Q: A tryptophan sits in a loop of the head-tail adaptor protein, at the site where a 93-residue minibinder is modelled. How does the binder meet it?

The target sequence is: MSAQLSEYKQGLYIQANVPNWPDQATFTGTVSIIDKRGATATDTRYTPNWVRPAQSVDEARAILLKYGIDVIEGRAQQGSDVNG

The starting binder is: SKIIRKRFKESLDEYIENLENQIFLWPDDPNLKDMKKLLELAKKVKKNGLKKKDREELDKFVEKMLKGPLSPQVKPNLEPLLEMIKASDKAIN

A: That tryptophan is target W21, and binder helix 4 rests against it. Binder helix 1 runs from this loop to strands bearing target L5, Y13 and I34. All structures here are computed, and every effect on binding is a model's judgment of the interface, not a measurement.

Q: Binder E83, in helix 4, lies against target W21. What does E83L do?

A: It scores far above the start and becomes the parent, the design that new mutations build on. The leucine only grazes W21, while binder A87 gains contact with target P22. These contacts do not readily explain so large a change.

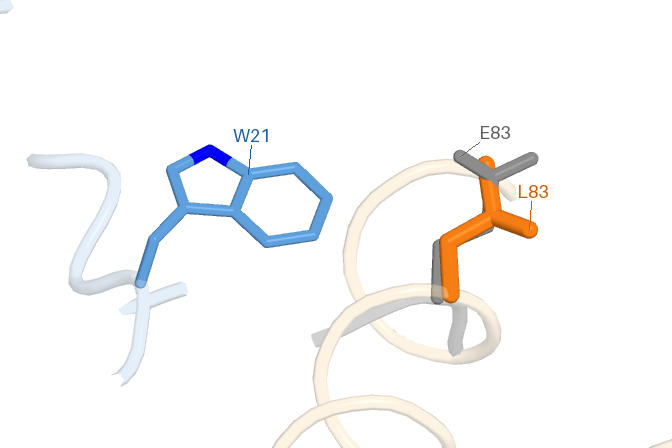
E83L beside target W21, with the old side chain gray, the new one orange and target residues blue. Dashes in these pictures mark polar contacts in a single prediction; the description keeps to bonds found in a majority of the models.

Q: Binder R7, in helix 1, hydrogen-bonds to target N20 and the backbone of W21 and P22. How does R7K fare?

A: It brings a large predicted loss. Lysine rests against target P22 without those bonds. The charge is unchanged, so the loop probably needs arginine's broad guanidinium group, which can donate to several acceptors at once.

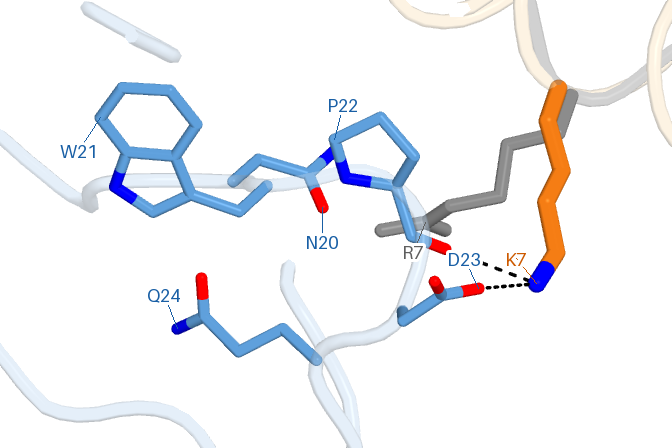
R7K beside the target loop from N20 to Q24.

Q: What about N77S in helix 4, where the binder's asparagine hydrogen-bonds to target R45?

A: The design scores far below the parent. Serine seems too short to reach the target, and binder M84 and A87 also lose contact with target W21.

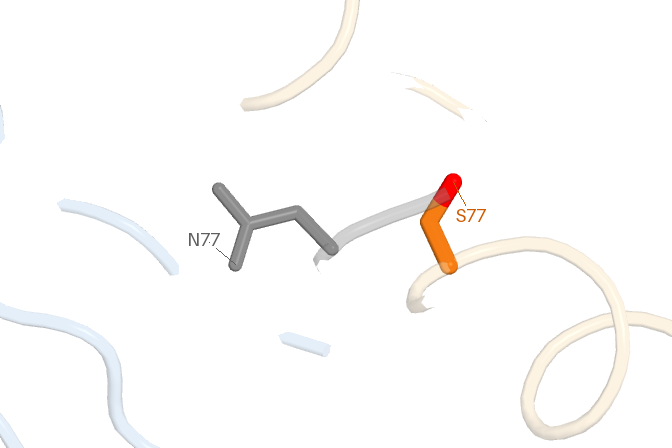
N77S, with the old binder laid onto the new pose and no target residue near enough to draw.

Q: Binder M84, also in helix 4, touches target M1, P19, N20 and W21. What follows from M84L?

A: It underperforms in silico. Leucine meets target W21 and P22 but leaves the others. A long, flexible methionine probably follows this uneven surface better than a branched side chain.

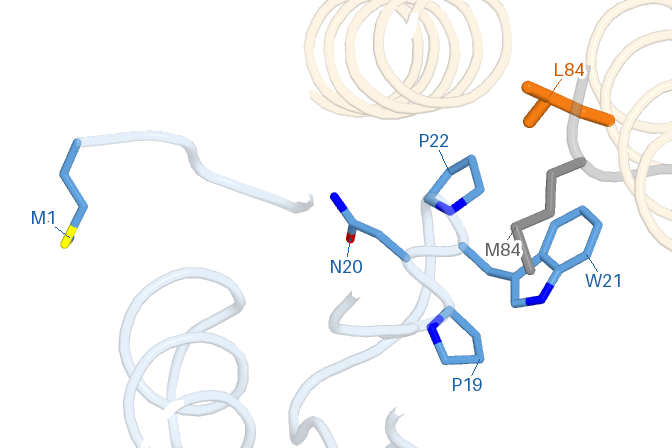
M84L with target M1, P19, N20, W21 and P22.

Q: Binder Y15, in helix 1, just brushes target M1 and N20. What happens with Y15F?

A: This is a predicted gain, and the design becomes the parent. Phenylalanine has no lasting target contact, but binder N18 and N21 gain hydrogen bonds to target Q4, and binder Q73 to target D43. Any benefit from removing the hydroxyl looks indirect.

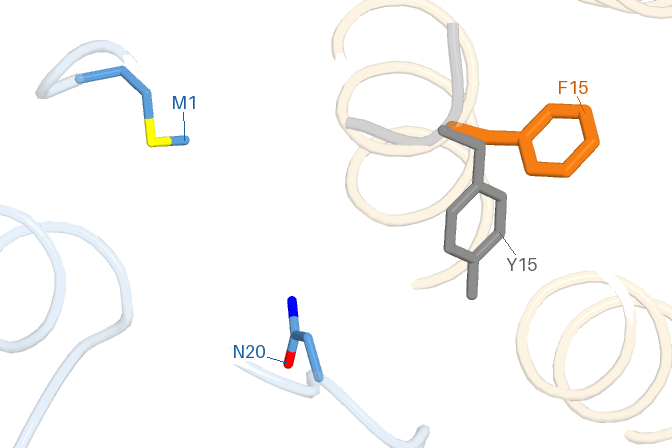
Y15F near target M1 and N20.

Q: Binder L25, in helix 1, nestles against target L5, Y13 and I34, and its backbone hydrogen-bonds to K36. How does L25M compare?

A: It scores far below the parent. Methionine keeps those contacts and also leans on target K36, but the binder's bonds to target Q4 disappear. Leucine's shape may seat the helix better on this hydrophobic patch.

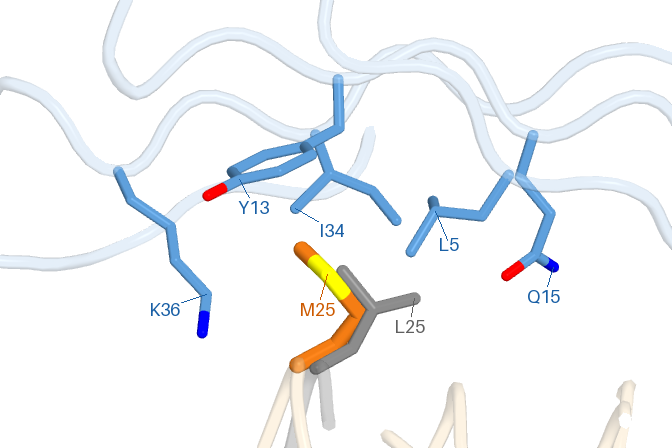
L25M among target L5, Y13, Q15, I34 and K36.

Q: Suppose I4T, F15Y, L81M and L83E come together. Binder I4, in a loop, F15 and helix 4's L81 have no consistent target contact, and L83 grazes target W21.

A: The combination outperforms the parent in silico and replaces it, undoing both earlier mutations. Binder Y15 meets target N20, M81 meets M1, and E83 lies against W21, while T4 makes no regular contact. Binder R7 gains bonds to the backbone of target W21 and Q24. Closer engagement of that loop may help, but no mutation can be credited individually.

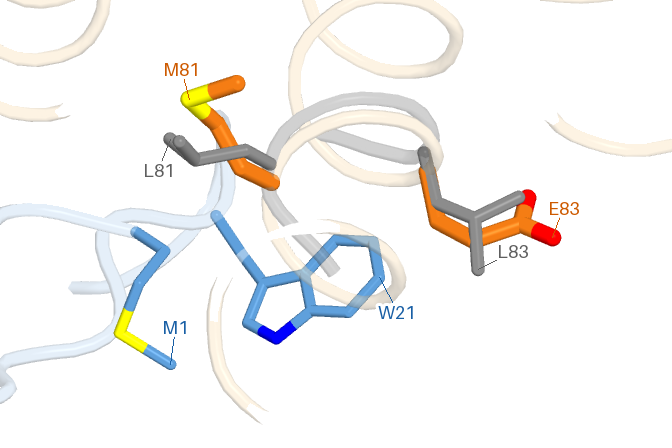
L83E and L81M with target W21 and M1.

Q: What of E14D, P76D, A87G and S88N? In helix 1, binder E14 touches target S2 and V57 and hydrogen-bonds to N20. In helix 4, P76 meets target R45, A87 meets W21 and P22, and S88 skims P22.

A: Together they give a large predicted loss. Binder D14 keeps target S2 and N20 and trades V57 for a salt bridge with R61. Binder N88 meets target P22, but D76 and G87 hardly reach their partners. Lost packing may contribute, as may glycine's tendency to destabilize helices.

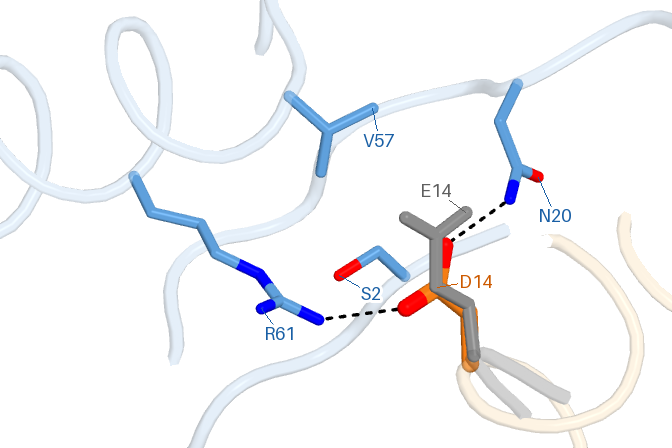
E14D with target S2, N20, V57 and R61.

Q: Binder Y15 now rests against target N20. What does Y15F do in this parent?

A: Here it scores below the parent. Phenylalanine again makes no sustained contact, and binder R7 loses its bond to target Q24. The hydroxyl's value apparently depends on context: this time the tyrosine has a firmer contact to give up.

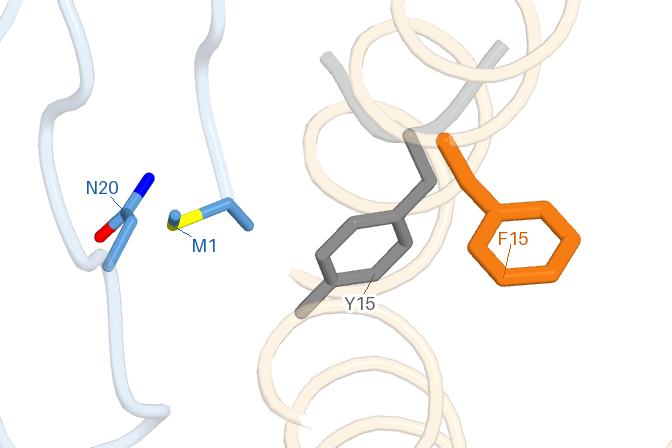
Y15F in this parent, near target M1 and N20.

Q: Binder I3, in a loop, touches target P22. What comes of I3G?

A: It scores about level with the parent, which stays. Glycine loses that contact, and binder R7 loses its bonds to target P22 and Q24. The isoleucine seems dispensable, and not every lost bond carries a predicted cost.

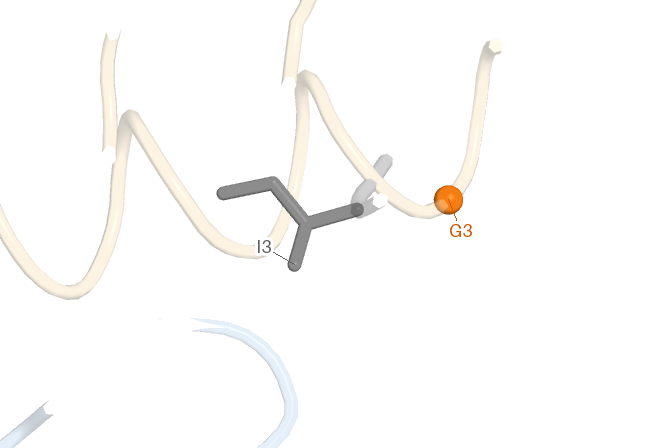
I3G, with the old binder laid onto the new pose and no target residue within drawing range.

Q: Consider R7I, Y15Q, E17D and Q22N, all in helix 1. Binder R7 bonds to the backbone of target W21, P22 and Q24, Y15 touches N20, E17 forms a salt bridge with R61, and Q22 hydrogen-bonds to Q15.

A: The design underperforms badly in silico, and the binder sits differently. Its I7 only leans on target P22, its Q15 loses contact, and its N22 scarcely reaches target Q15. Binder D17 keeps the salt bridge. Losing arginine is a plausible cause, given R7K, but is not isolated here.

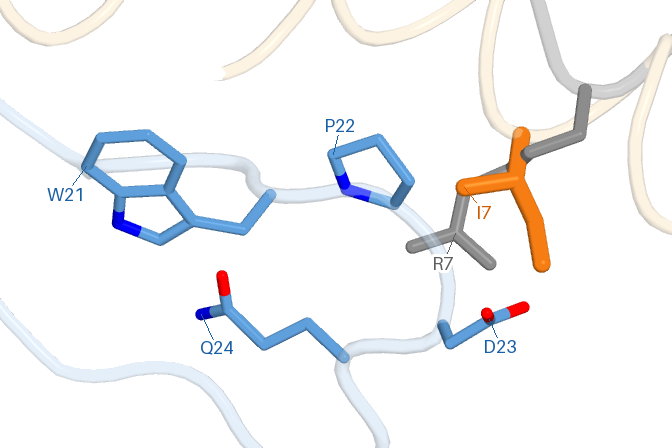
R7I beside target W21, P22, D23 and Q24.

Q: And R7E, Y15I, E17K and N77Y? The first three positions start with those same contacts, while binder N77 hydrogen-bonds to target N17 in this parent.

A: The predicted loss is large. Binder E7, I15 and K17 all lack stable contacts, although Y77 bonds to target S32 and D43. The charge reversals are suspects: glutamate cannot donate to backbone carbonyls, and lysine would repel target R61.

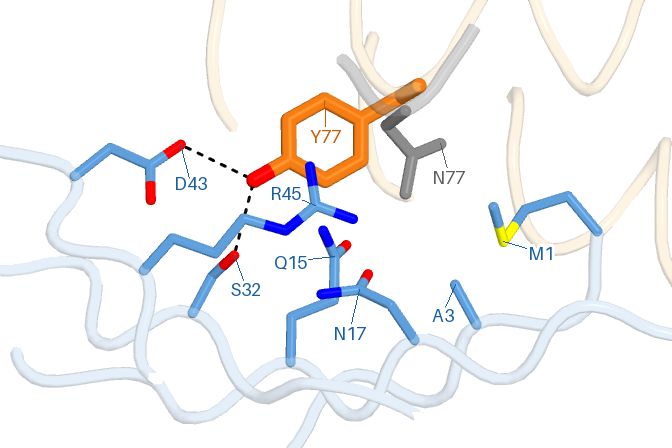
N77Y with target residues including N17, S32, D43 and R45.

Q: How about E14W, N18W, N21D and A87W? Binder E14 meets target S2, N20 and V57, and A87 meets W21 and P22. In helix 1, binder N18 bonds to target M1's backbone and touches A3, while N21 bonds to A3's backbone and touches L5.

A: The design scores far below the parent. Binder W14 spreads over target Q4 and V18 to N20, W18 makes only glancing contact, D21 bonds to S2, and W87 reaches D23. Binder R7 loses its bonds to target W21 and Q24. The bulky rings may disturb the fit, though the blame cannot be divided.

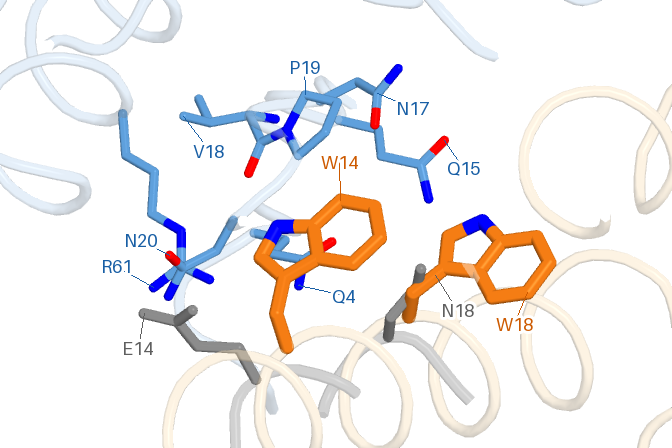
E14W and N18W with target residues including Q4, V18, P19 and N20.

Q: What does L25N do to the binder leucine that lies against target L5, Y13 and I34?

A: It causes a large predicted loss, and the binder can no longer be placed reliably, so its contacts are unknown. A polar amide is probably a poor partner for this hydrophobic patch.

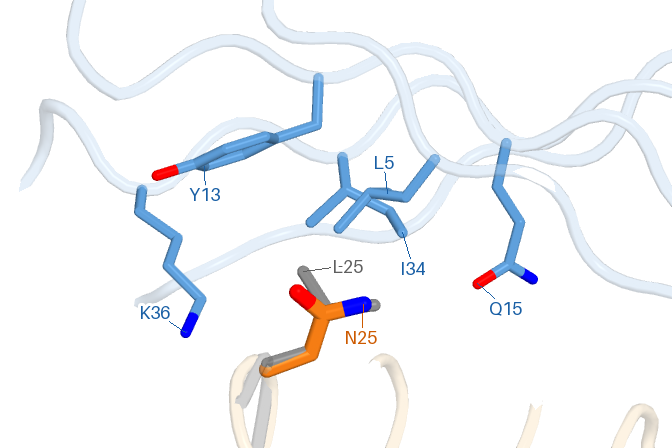
L25N laid onto the parent's pose, with target L5, Y13, Q15, I34 and K36.

Q: Binder M81 touches target M1. What is the effect of M81D?

A: It underperforms by a wide margin in silico. Aspartate bonds to the backbone of target M1, but binder R7 loses its bonds to the target loop's backbone. A short, charged group probably cannot replace the nonpolar packing here.

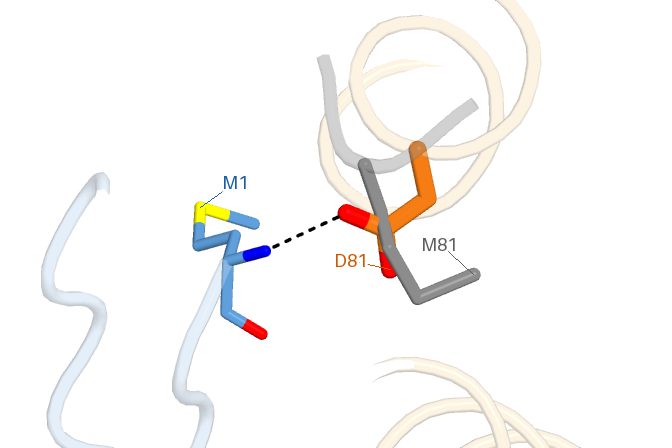
M81D beside target M1.

Q: Binder A87 sits against target W21 and P22. What about A87E?

A: There is no clear predicted change, and the parent stays. Glutamate keeps both contacts, presumably through its nonpolar stem, so there seems to be room for more than alanine.

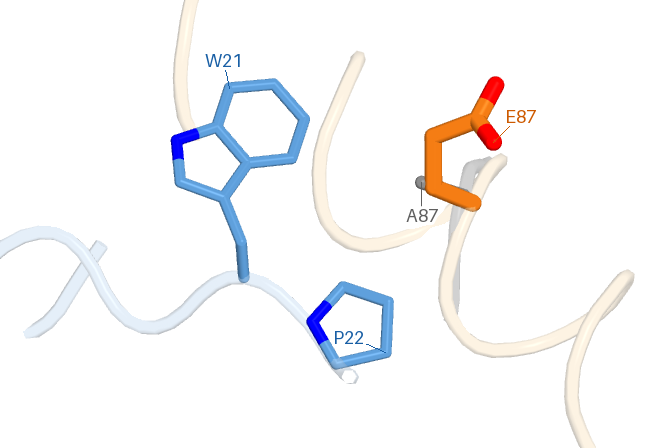
A87E with target W21 and P22.

Q: Binder N18 bonds to the backbone of target M1 and touches A3. How does N18F do?

A: It scores below the parent. The ring lies against target M1 and A3 but cannot make that hydrogen bond, and binder W26 loses contact with target K36 and A41. A polar side chain appears to suit the exposed backbone better.

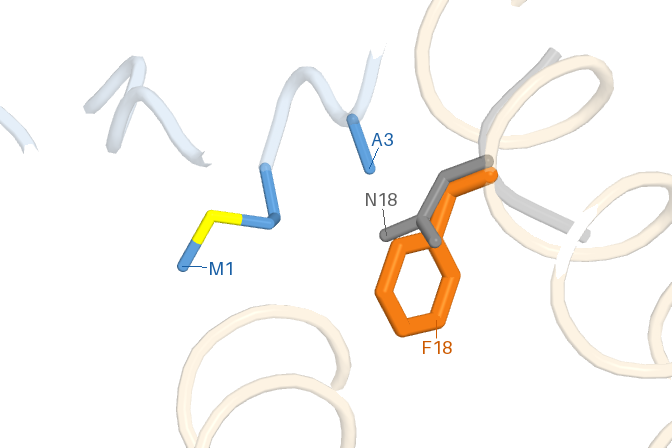
N18F with target M1 and A3.

Q: What happens with A87R, at the binder alanine beside target W21 and P22?

A: It brings a large predicted loss. Arginine keeps both contacts and adds a salt bridge with target D23, yet binder R7 loses its bonds to target W21 and Q24. Since glutamate is tolerated, the extra length or positive charge may interfere with R7 at the same loop.

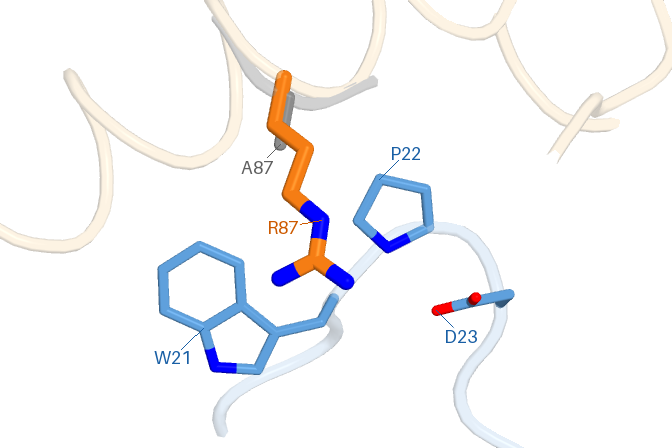
A87R with target W21, P22 and D23.

Q: Which design is best overall?

A: It is the one made by I4T, F15Y, L81M and L83E. It scores far above the start, with a confidently predicted interface, yet differs from it only by I4T and L81M.

Its sequence is: SKITRKRFKESLDEYIENLENQIFLWPDDPNLKDMKKLLELAKKVKKNGLKKKDREELDKFVEKMLKGPLSPQVKPNLEPMLEMIKASDKAIN

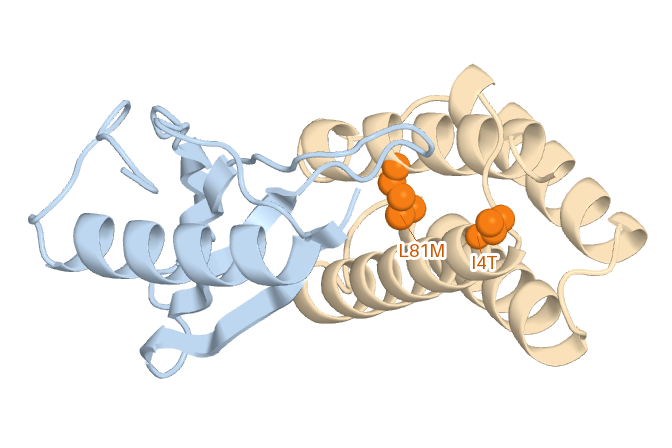
The final complex, with the target pale blue, the binder pale orange and side chains that differ from the start as orange spheres.

Q: What does this target want from a binder?

A: The predictions favor arginine at binder position 7, donating to the backbone of the target's W21 loop, and leucine at 25, flanked by F24 and W26, on the patch of target L5, Y13 and I34. They favor methionine at binder 84 against the loop and a nonpolar residue at 81, where methionine reaches target M1. Asparagine suits binder 18 and 77, supplying hydrogen bonds. The preferences at binder 15 and 83 may depend on their surroundings, while 3 tolerates glycine and 87 glutamate.

The predictions disfavor even conservative swaps at binder 7, 25 and 84, as well as a polar residue at 25, serine at 77, aspartate at 81, phenylalanine at 18 and arginine at 87. A new salt bridge or extra packing need not bring a predicted gain, especially when existing contacts are lost with it.